# Side-chain swaps in a minibinder against a viral tail assembly chaperone

Target, a viral tail assembly chaperone: MAGVIDNVKAHFDSQEVKILDVPEWGDEEGPLKIYVKPLTLAESKRLYKMATNSDLEVMVNAIILKALDKDGKNLFTIADKPDFMHKADVGVISLVAADILGSIPSEDAEKF

Starting binder: SSEDEEEDRREQRFERLVIRLVAARLVQKYQERNPALAAQIAAAYEKIASRPGLSGEELAREFNRLKRDIRRLIAAN

The predicted pose of the binder on its target:
Amino acid sequence: MAGVIDNVKAHFDSQEVKILDVPEWGDEEGPLKIYVKPLTLAESKRLYKMATNSDLEVMVNAIILKALDKDGKNLFTIADKPDFMHKADVGVISLVAADILGSIPSEDAEKF
Amino acid sequence: SSEDEEEDRREQRFERLVIRLVAARLVQKYQERNPALAAQIAAAYEKIASRPGLSGEELAREFNRLKRDIRRLIAAN
């Protein structure tokens, strides 16, 4: 029993970090790079329990929860939410959120 | 319990939104260079997103399966 859960954790920890380039949120040095790990069960539950009637709010919550810098620290905080909701391009938010929420674990289909 | 039903409705809404967001993004990525692949992706995701009668948990399972199937489809093209 305990050994099996360790295998589950080891598999998750071995998964690659996805890197997203977001030119619209970049600067003169280049696009903003967002680092993303796959969505855990706990994160998924947290997102849908946030009880929103707004598709935009779901997308912003996903970005705030999952978008990391190269050191694995969150790029954004809850304090940024009003700016996302009122002062950011919804098209860019949608693209970033879709890439975050569409992440899947690295290859696990070795055989057919 | 009405709280359990509300949580399932939230999960269903979340999953359908995510399925549609991911589909739209993938179509955007492939529409110009491989419109047939983009059409296959759109059809596969819409089939799940529009299915009535699925619980939030069932939608989540179908979405995870669909993500893997589409990853393989993309790799083959």

All structures and outcomes here were computed, so each verdict reflects a predicted interface and no measured affinity.

## 1. R10→L

R10→L left predicted affinity about where it was. In the binder's first helix, R10 had only grazed target Y48, K49 and A51, and leucine just brushed Y48. So little contact suggested that the arginine was dispensable. The starting design was kept.

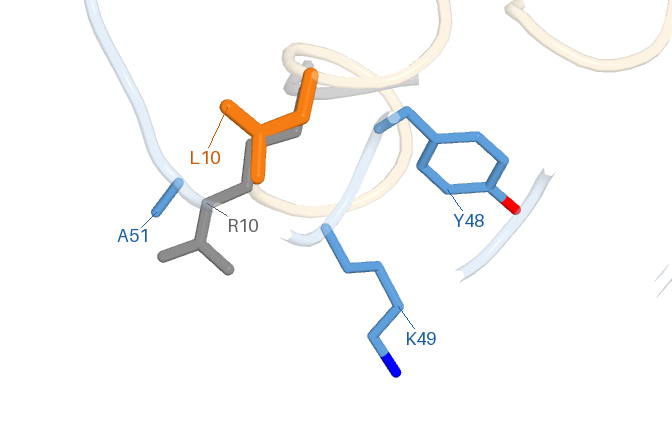
R10→L beside target Y48, K49 and A51, with the old side chain gray, the new one orange and target residues blue. The close-ups each come from a single predicted structure, whose polar contacts are dashed; the text follows the consensus of the predictions, so the two can differ.

## 2. R9→A + R10→Q + K47→R

With R9→A + R10→Q + K47→R, computed binding went down. Glutamine rested against target Y48, while binder positions 9 and 47 made no lasting target contact before or after. The binder settled differently, and its R20 gained a salt bridge to target D55. These contacts did not explain the decline, and no single swap could be blamed.

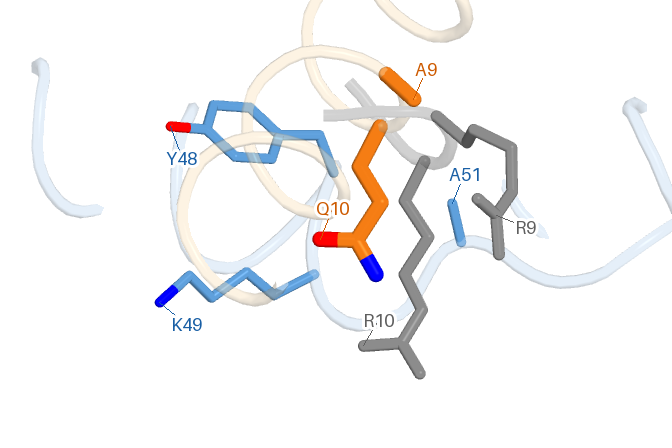
R10→Q and R9→A, with target Y48, K49 and A51.

## 3. R10→Y

The R10→Y mutant came out far behind in the prediction. Its placement on the target was too uncertain to assign contacts. Since leucine had been tolerated, a bulky, rigid ring may have been hard to accommodate beside target Y48.

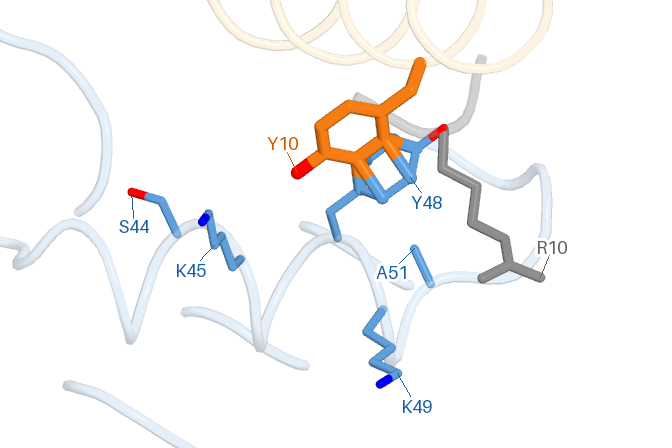
R10→Y, with target S44, K45, Y48, K49 and A51.

## 4. S1→N + L26→Y + E46→Q

S1→N + L26→Y + E46→Q made no clear difference to computed binding. Tyrosine reached target I104, which L26 had not, while binder positions 1 and 46 stayed out of contact. As the binder moved, its R20 paired with target D55 and its R71 lost a salt bridge to target E107. Gains and losses may have cancelled, and the starting design remained the best so far.

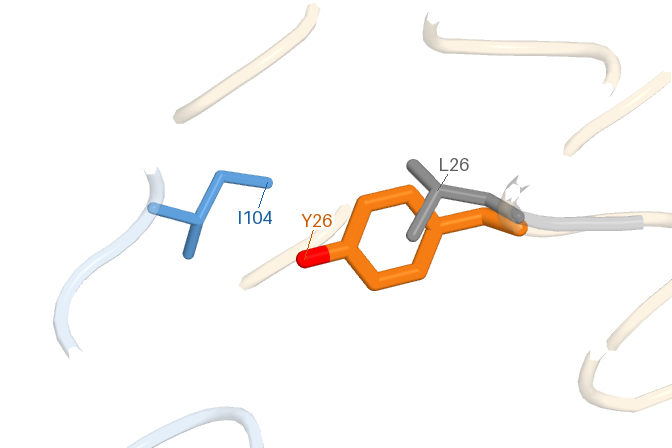
L26→Y beside target I104.

## 5. E11→V

Predicted affinity decreased with E11→V. Valine lay against target Y48, as glutamate had, and binder E15 gained a hydrogen bond to that tyrosine. However, binder E7 lost its packing there, and the bridge from binder R71 to target E107 disappeared. A short, branched side chain, which also favors helices less, may have supported this stretch poorly.

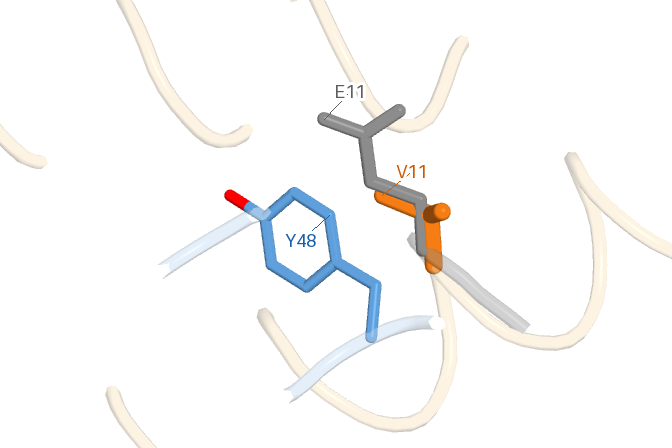
E11→V beside target Y48.

## 6. E7→Y

The E7→Y mutant was expected to be a much weaker binder. E7 had both leaned on target Y48 and formed a salt bridge with target K49. Tyrosine kept the packing but could not supply the charge. The binder changed position, again trading its R71 bridge to target E107 for an R20 bridge to target D55. Negative charge near target K49 appeared to matter.

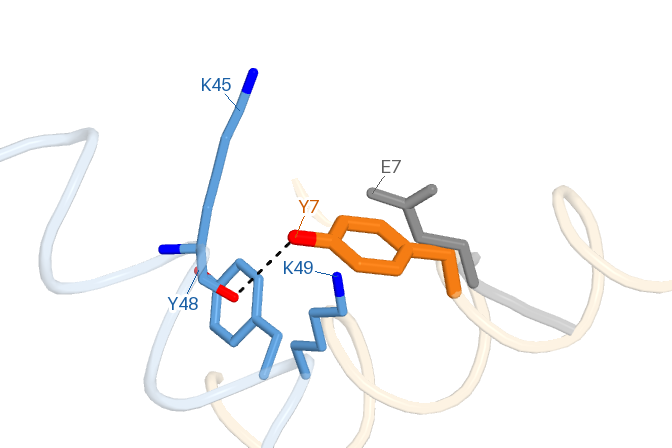
E7→Y, with target K45, Y48 and K49.

## 7. E15→Y

Computed binding went up with E15→Y, making this the best design so far. Both side chains, on the first helix, only skimmed target S44. Binder F14 gained contact with target L101, while binder R25 lost target L95 and binder R71 lost its bridge to target E107. The direct contacts offered little explanation, though an uncharged ring may have better suited the edge of this nonpolar patch.

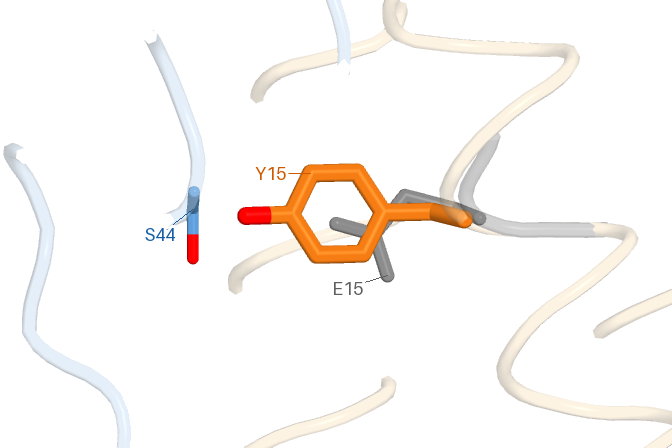
E15→Y beside target S44.

## 8. K29→R

Adding K29→R to the Y15 design left predicted affinity essentially unchanged. In that design, K29 had paired with target E110. Arginine instead paired with target E107 and hydrogen-bonded to the backbone of target P105, and binder R33 also bridged to E107. Either basic residue seemed able to find an acidic partner, and lysine was retained.

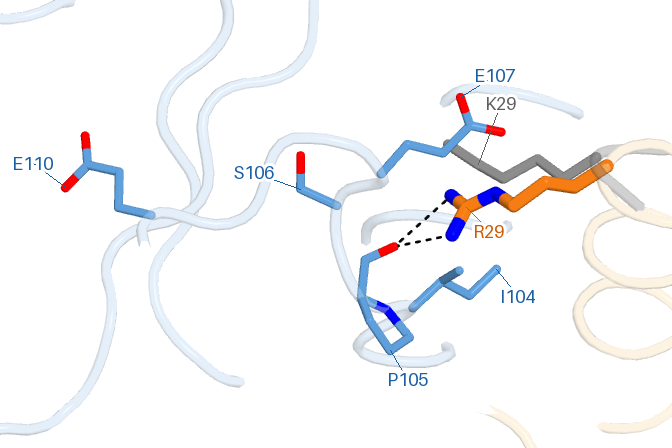
K29→R, with target I104, P105, S106, E107 and E110.

## 9. E11→V + L26→R + R33→F

E11→V + L26→R + R33→F came out behind the best design so far in the prediction. V11 still met target Y48, R26 gained a hydrogen bond to the backbone of target G102, and position 33 remained out of contact. Binder R10 lost a hydrogen bond to the target K49 backbone. Valine was a plausible culprit, having lowered computed binding alone, but the other swaps could have contributed.

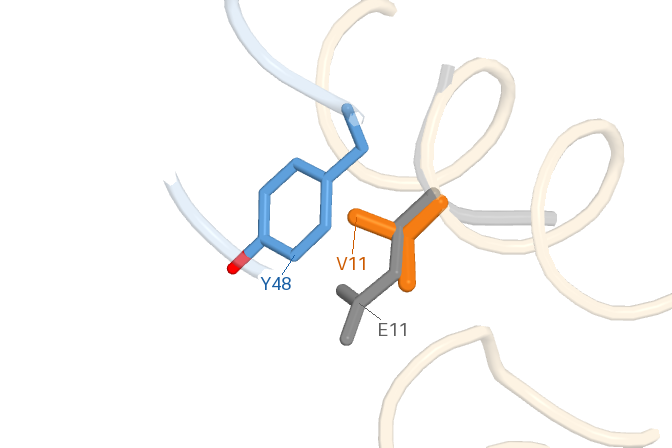
E11→V against target Y48.

## 10. R10→Q + L26→Y + N64→F

Predicted affinity increased with R10→Q + L26→Y + N64→F, and all three were carried forward. Position 10 exchanged its hydrogen bond to the target K49 backbone for packing against target Y48. Two previously unengaged positions joined the interface: Y26 met target I104 and P105, and F64, on the third helix, met target L39 and L41. Binder R20 also paired with target D55.

Covering more nonpolar surface was a likely benefit, but no swap was tested alone. Q10 and Y26 had each appeared in earlier combinations that brought no gain.

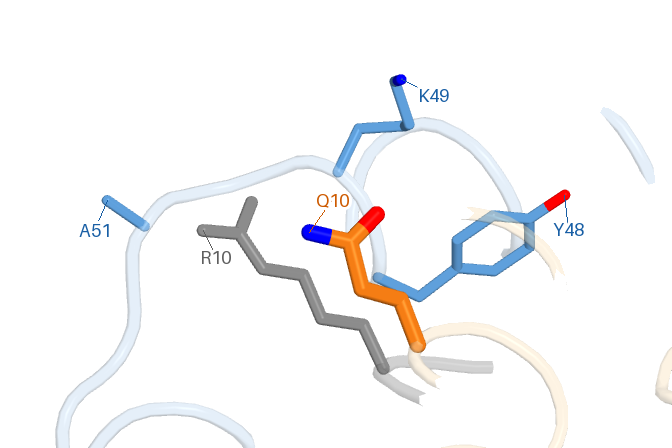
R10→Q, with target Y48, K49 and A51.

## 11. L17→N

The L17→N mutant was predicted to bind about as well as the best design so far and was not kept. Leucine had lain across target D55 and V58, whereas asparagine hydrogen-bonded to D55. Binder R13 and R20 both lost their salt bridges to that aspartate, while binder L21 reached target A97. The site apparently accepted either polar or nonpolar contact.

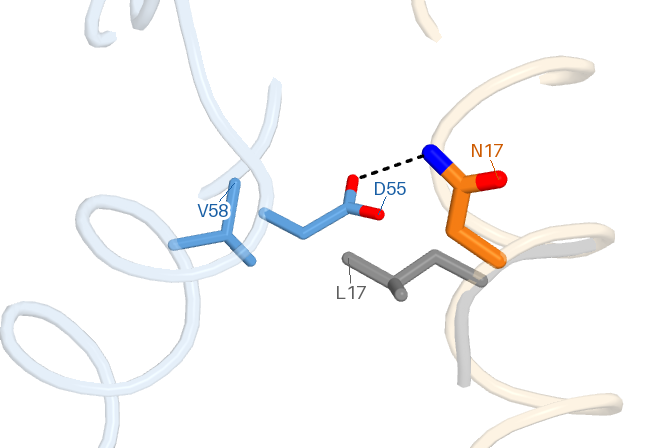
L17→N, with target D55 and V58.

## 12. E7→M + R13→K + A60→E

Computed binding fell sharply with E7→M + R13→K + A60→E. Methionine preserved packing against target Y48 and K49 but gave up the salt bridges E7 had made to target K45 and K49. K13 lost the arginine's bridge to target D55, and position 60 still only brushed target L41. The binder moved, its Y15 losing a hydrogen bond to target S44 and its V22 leaving target G102 and I104. The result echoed E7→Y, although the loss could not be assigned to position 7 alone.

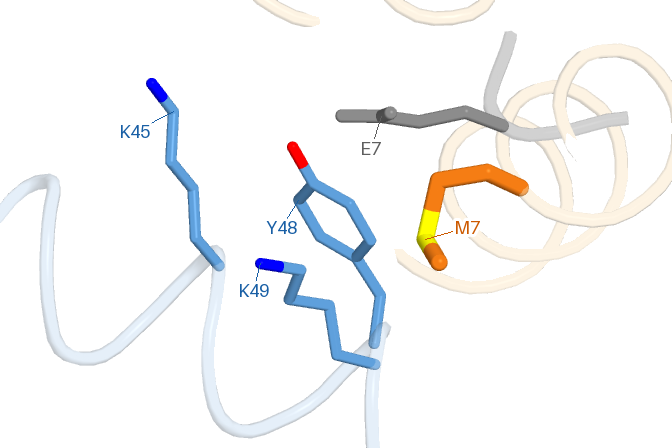
E7→M, with target K45, Y48 and K49.

## 13. I19→L

I19→L came out ahead in the prediction and became the best design so far. Neither side chain held any regular contact with the target. Nearby, binder V22 moved from target I104 to L101, and binder Y26 gave up target P105 to lie against G102 and hydrogen-bond to its backbone. The effect was presumably indirect: leucine suits helices better than isoleucine and may have adjusted how the first helix presented these residues.

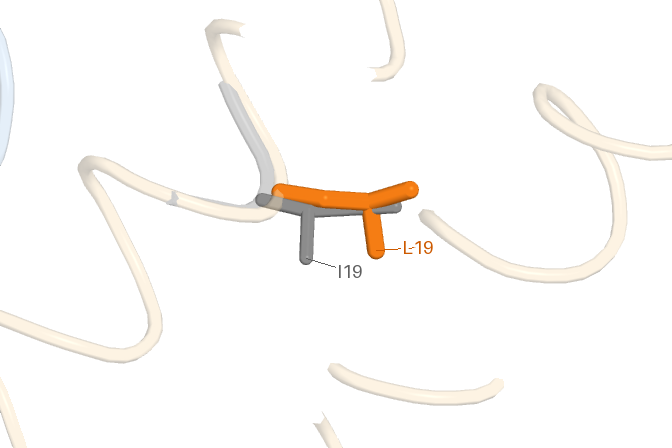
I19→L, with no target residue near enough to draw.

## 14. L21→W

With L21→W, predicted affinity held roughly steady, so leucine stayed. L21 had contacted target M59, and the larger ring spread over target D55, V58 and L101 as well. Binder L17 lost V58, however, suggesting that tryptophan partly took over surface its neighbor had already covered.

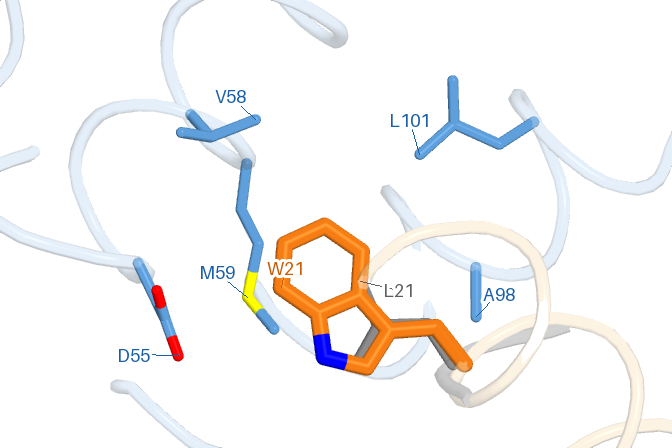
L21→W, with target D55, V58, M59, A98 and L101.

## 15. F14→I

F14→I was expected to give a weaker binder. Phenylalanine had spanned target S44, L47, Y48 and V58, but isoleucine reached only the last two. Binder E7 also lost its hold on target Y48 and K49. New contacts from binder Q10 and F64 did not compensate. The broad ring probably filled this hydrophobic site better than a smaller, branched side chain.

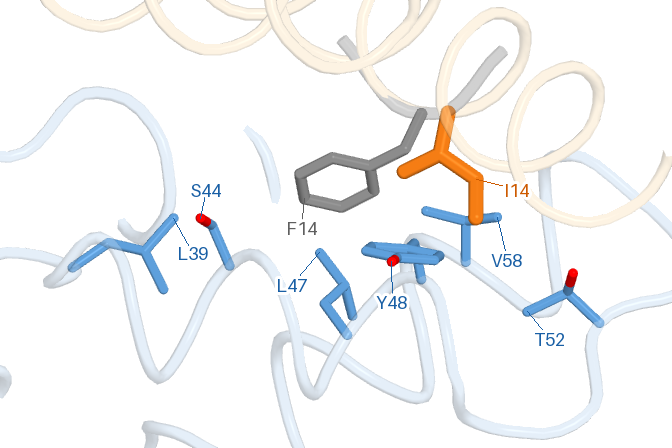
F14→I, with target L39, S44, L47, Y48, T52 and V58.

## 16. K67→R

Computed binding scarcely moved with K67→R, and the swap was left out. From the third helix, lysine had hydrogen-bonded to the backbone of target L101 and S103 while resting against G102 and I104. Arginine kept target I104, added P105, bonded to the L39 backbone and formed a salt bridge with E110. The two arrangements seemed to be of similar value.

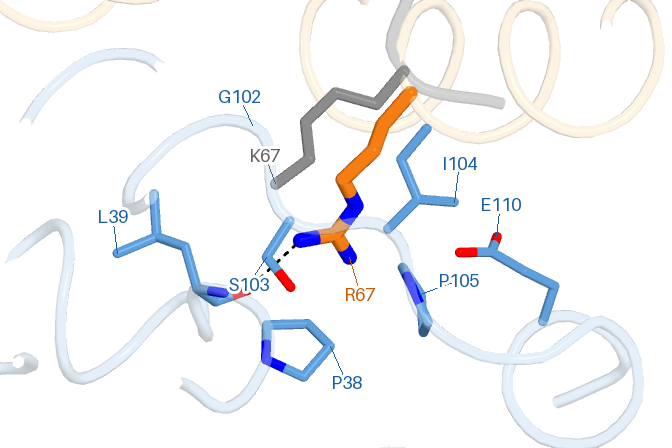
K67→R, with target L39, G102, S103, I104, P105 and E110.

## 17. R9→E

The R9→E mutant finished level with the best design so far in the prediction and was not adopted. Neither residue engaged the target consistently, which probably explained why reversing the charge mattered so little. A new salt bridge from binder R71 to target E110 brought no clear benefit.

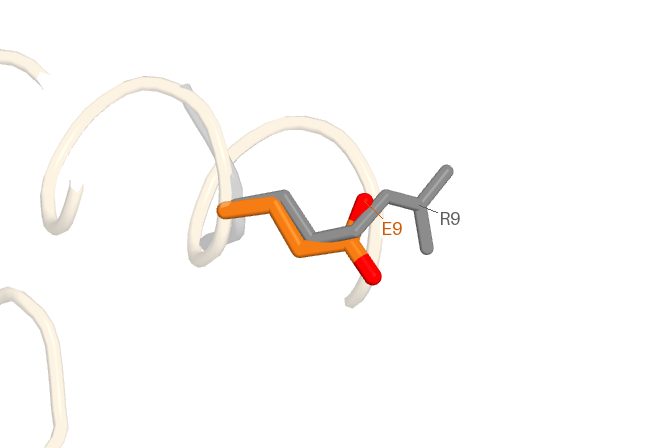
R9→E, with no target residue within drawing range.

## The best design and what the target wants

The best design overall was mutant 13, carrying R10→Q + E15→Y + I19→L + L26→Y + N64→F. It came out far ahead of the start in the prediction, with a confidently modelled interface.

Final binder: SSEDEEEDRQEQRFYRLVLRLVAARYVQKYQERNPALAAQIAAAYEKIASRPGLSGEELAREFFRLKRDIRRLIAAN

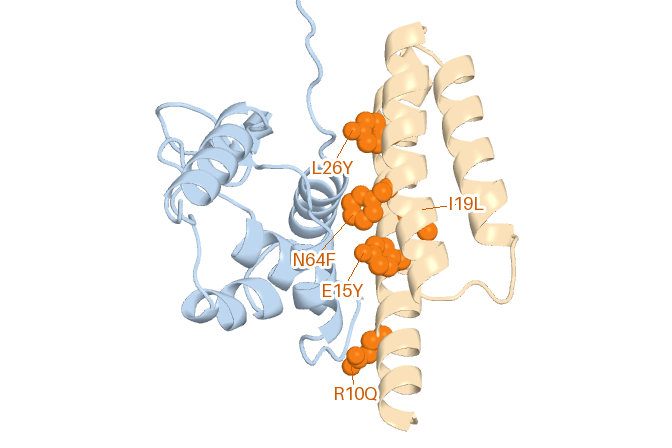
The final complex, with the target pale blue, the binder pale orange and side chains changed from the start as orange spheres.

The predictions favored a nonpolar strip along the binder's first helix. Its clearest need was an aromatic F14 against target L47, Y48 and V58, continued by binder L17, V18, L21 and V22 over target V58, M59 and L101. Further rings accompanied the gains: binder Y15 at target S44 and Y48, Y26 at target G102 and I104, and F64 at target L41. Leucine was preferred at binder position 19, away from direct contact.

Around that strip, the models favored complementary charge. Glutamates at binder positions 7 and 11 suited target K49 and Y48. Binder R20 faced target D55, and R25 and K29 faced target D99. From the third helix, K67 and R71 donated hydrogen bonds to the target backbone around I104, with lysine and arginine both tolerated at position 67.

The predictions argued against removing the charge at binder position 7, or placing tyrosine at 10, valine at 11 or isoleucine at 14. Extra contacts alone, as with W21, did not ensure stronger computed binding.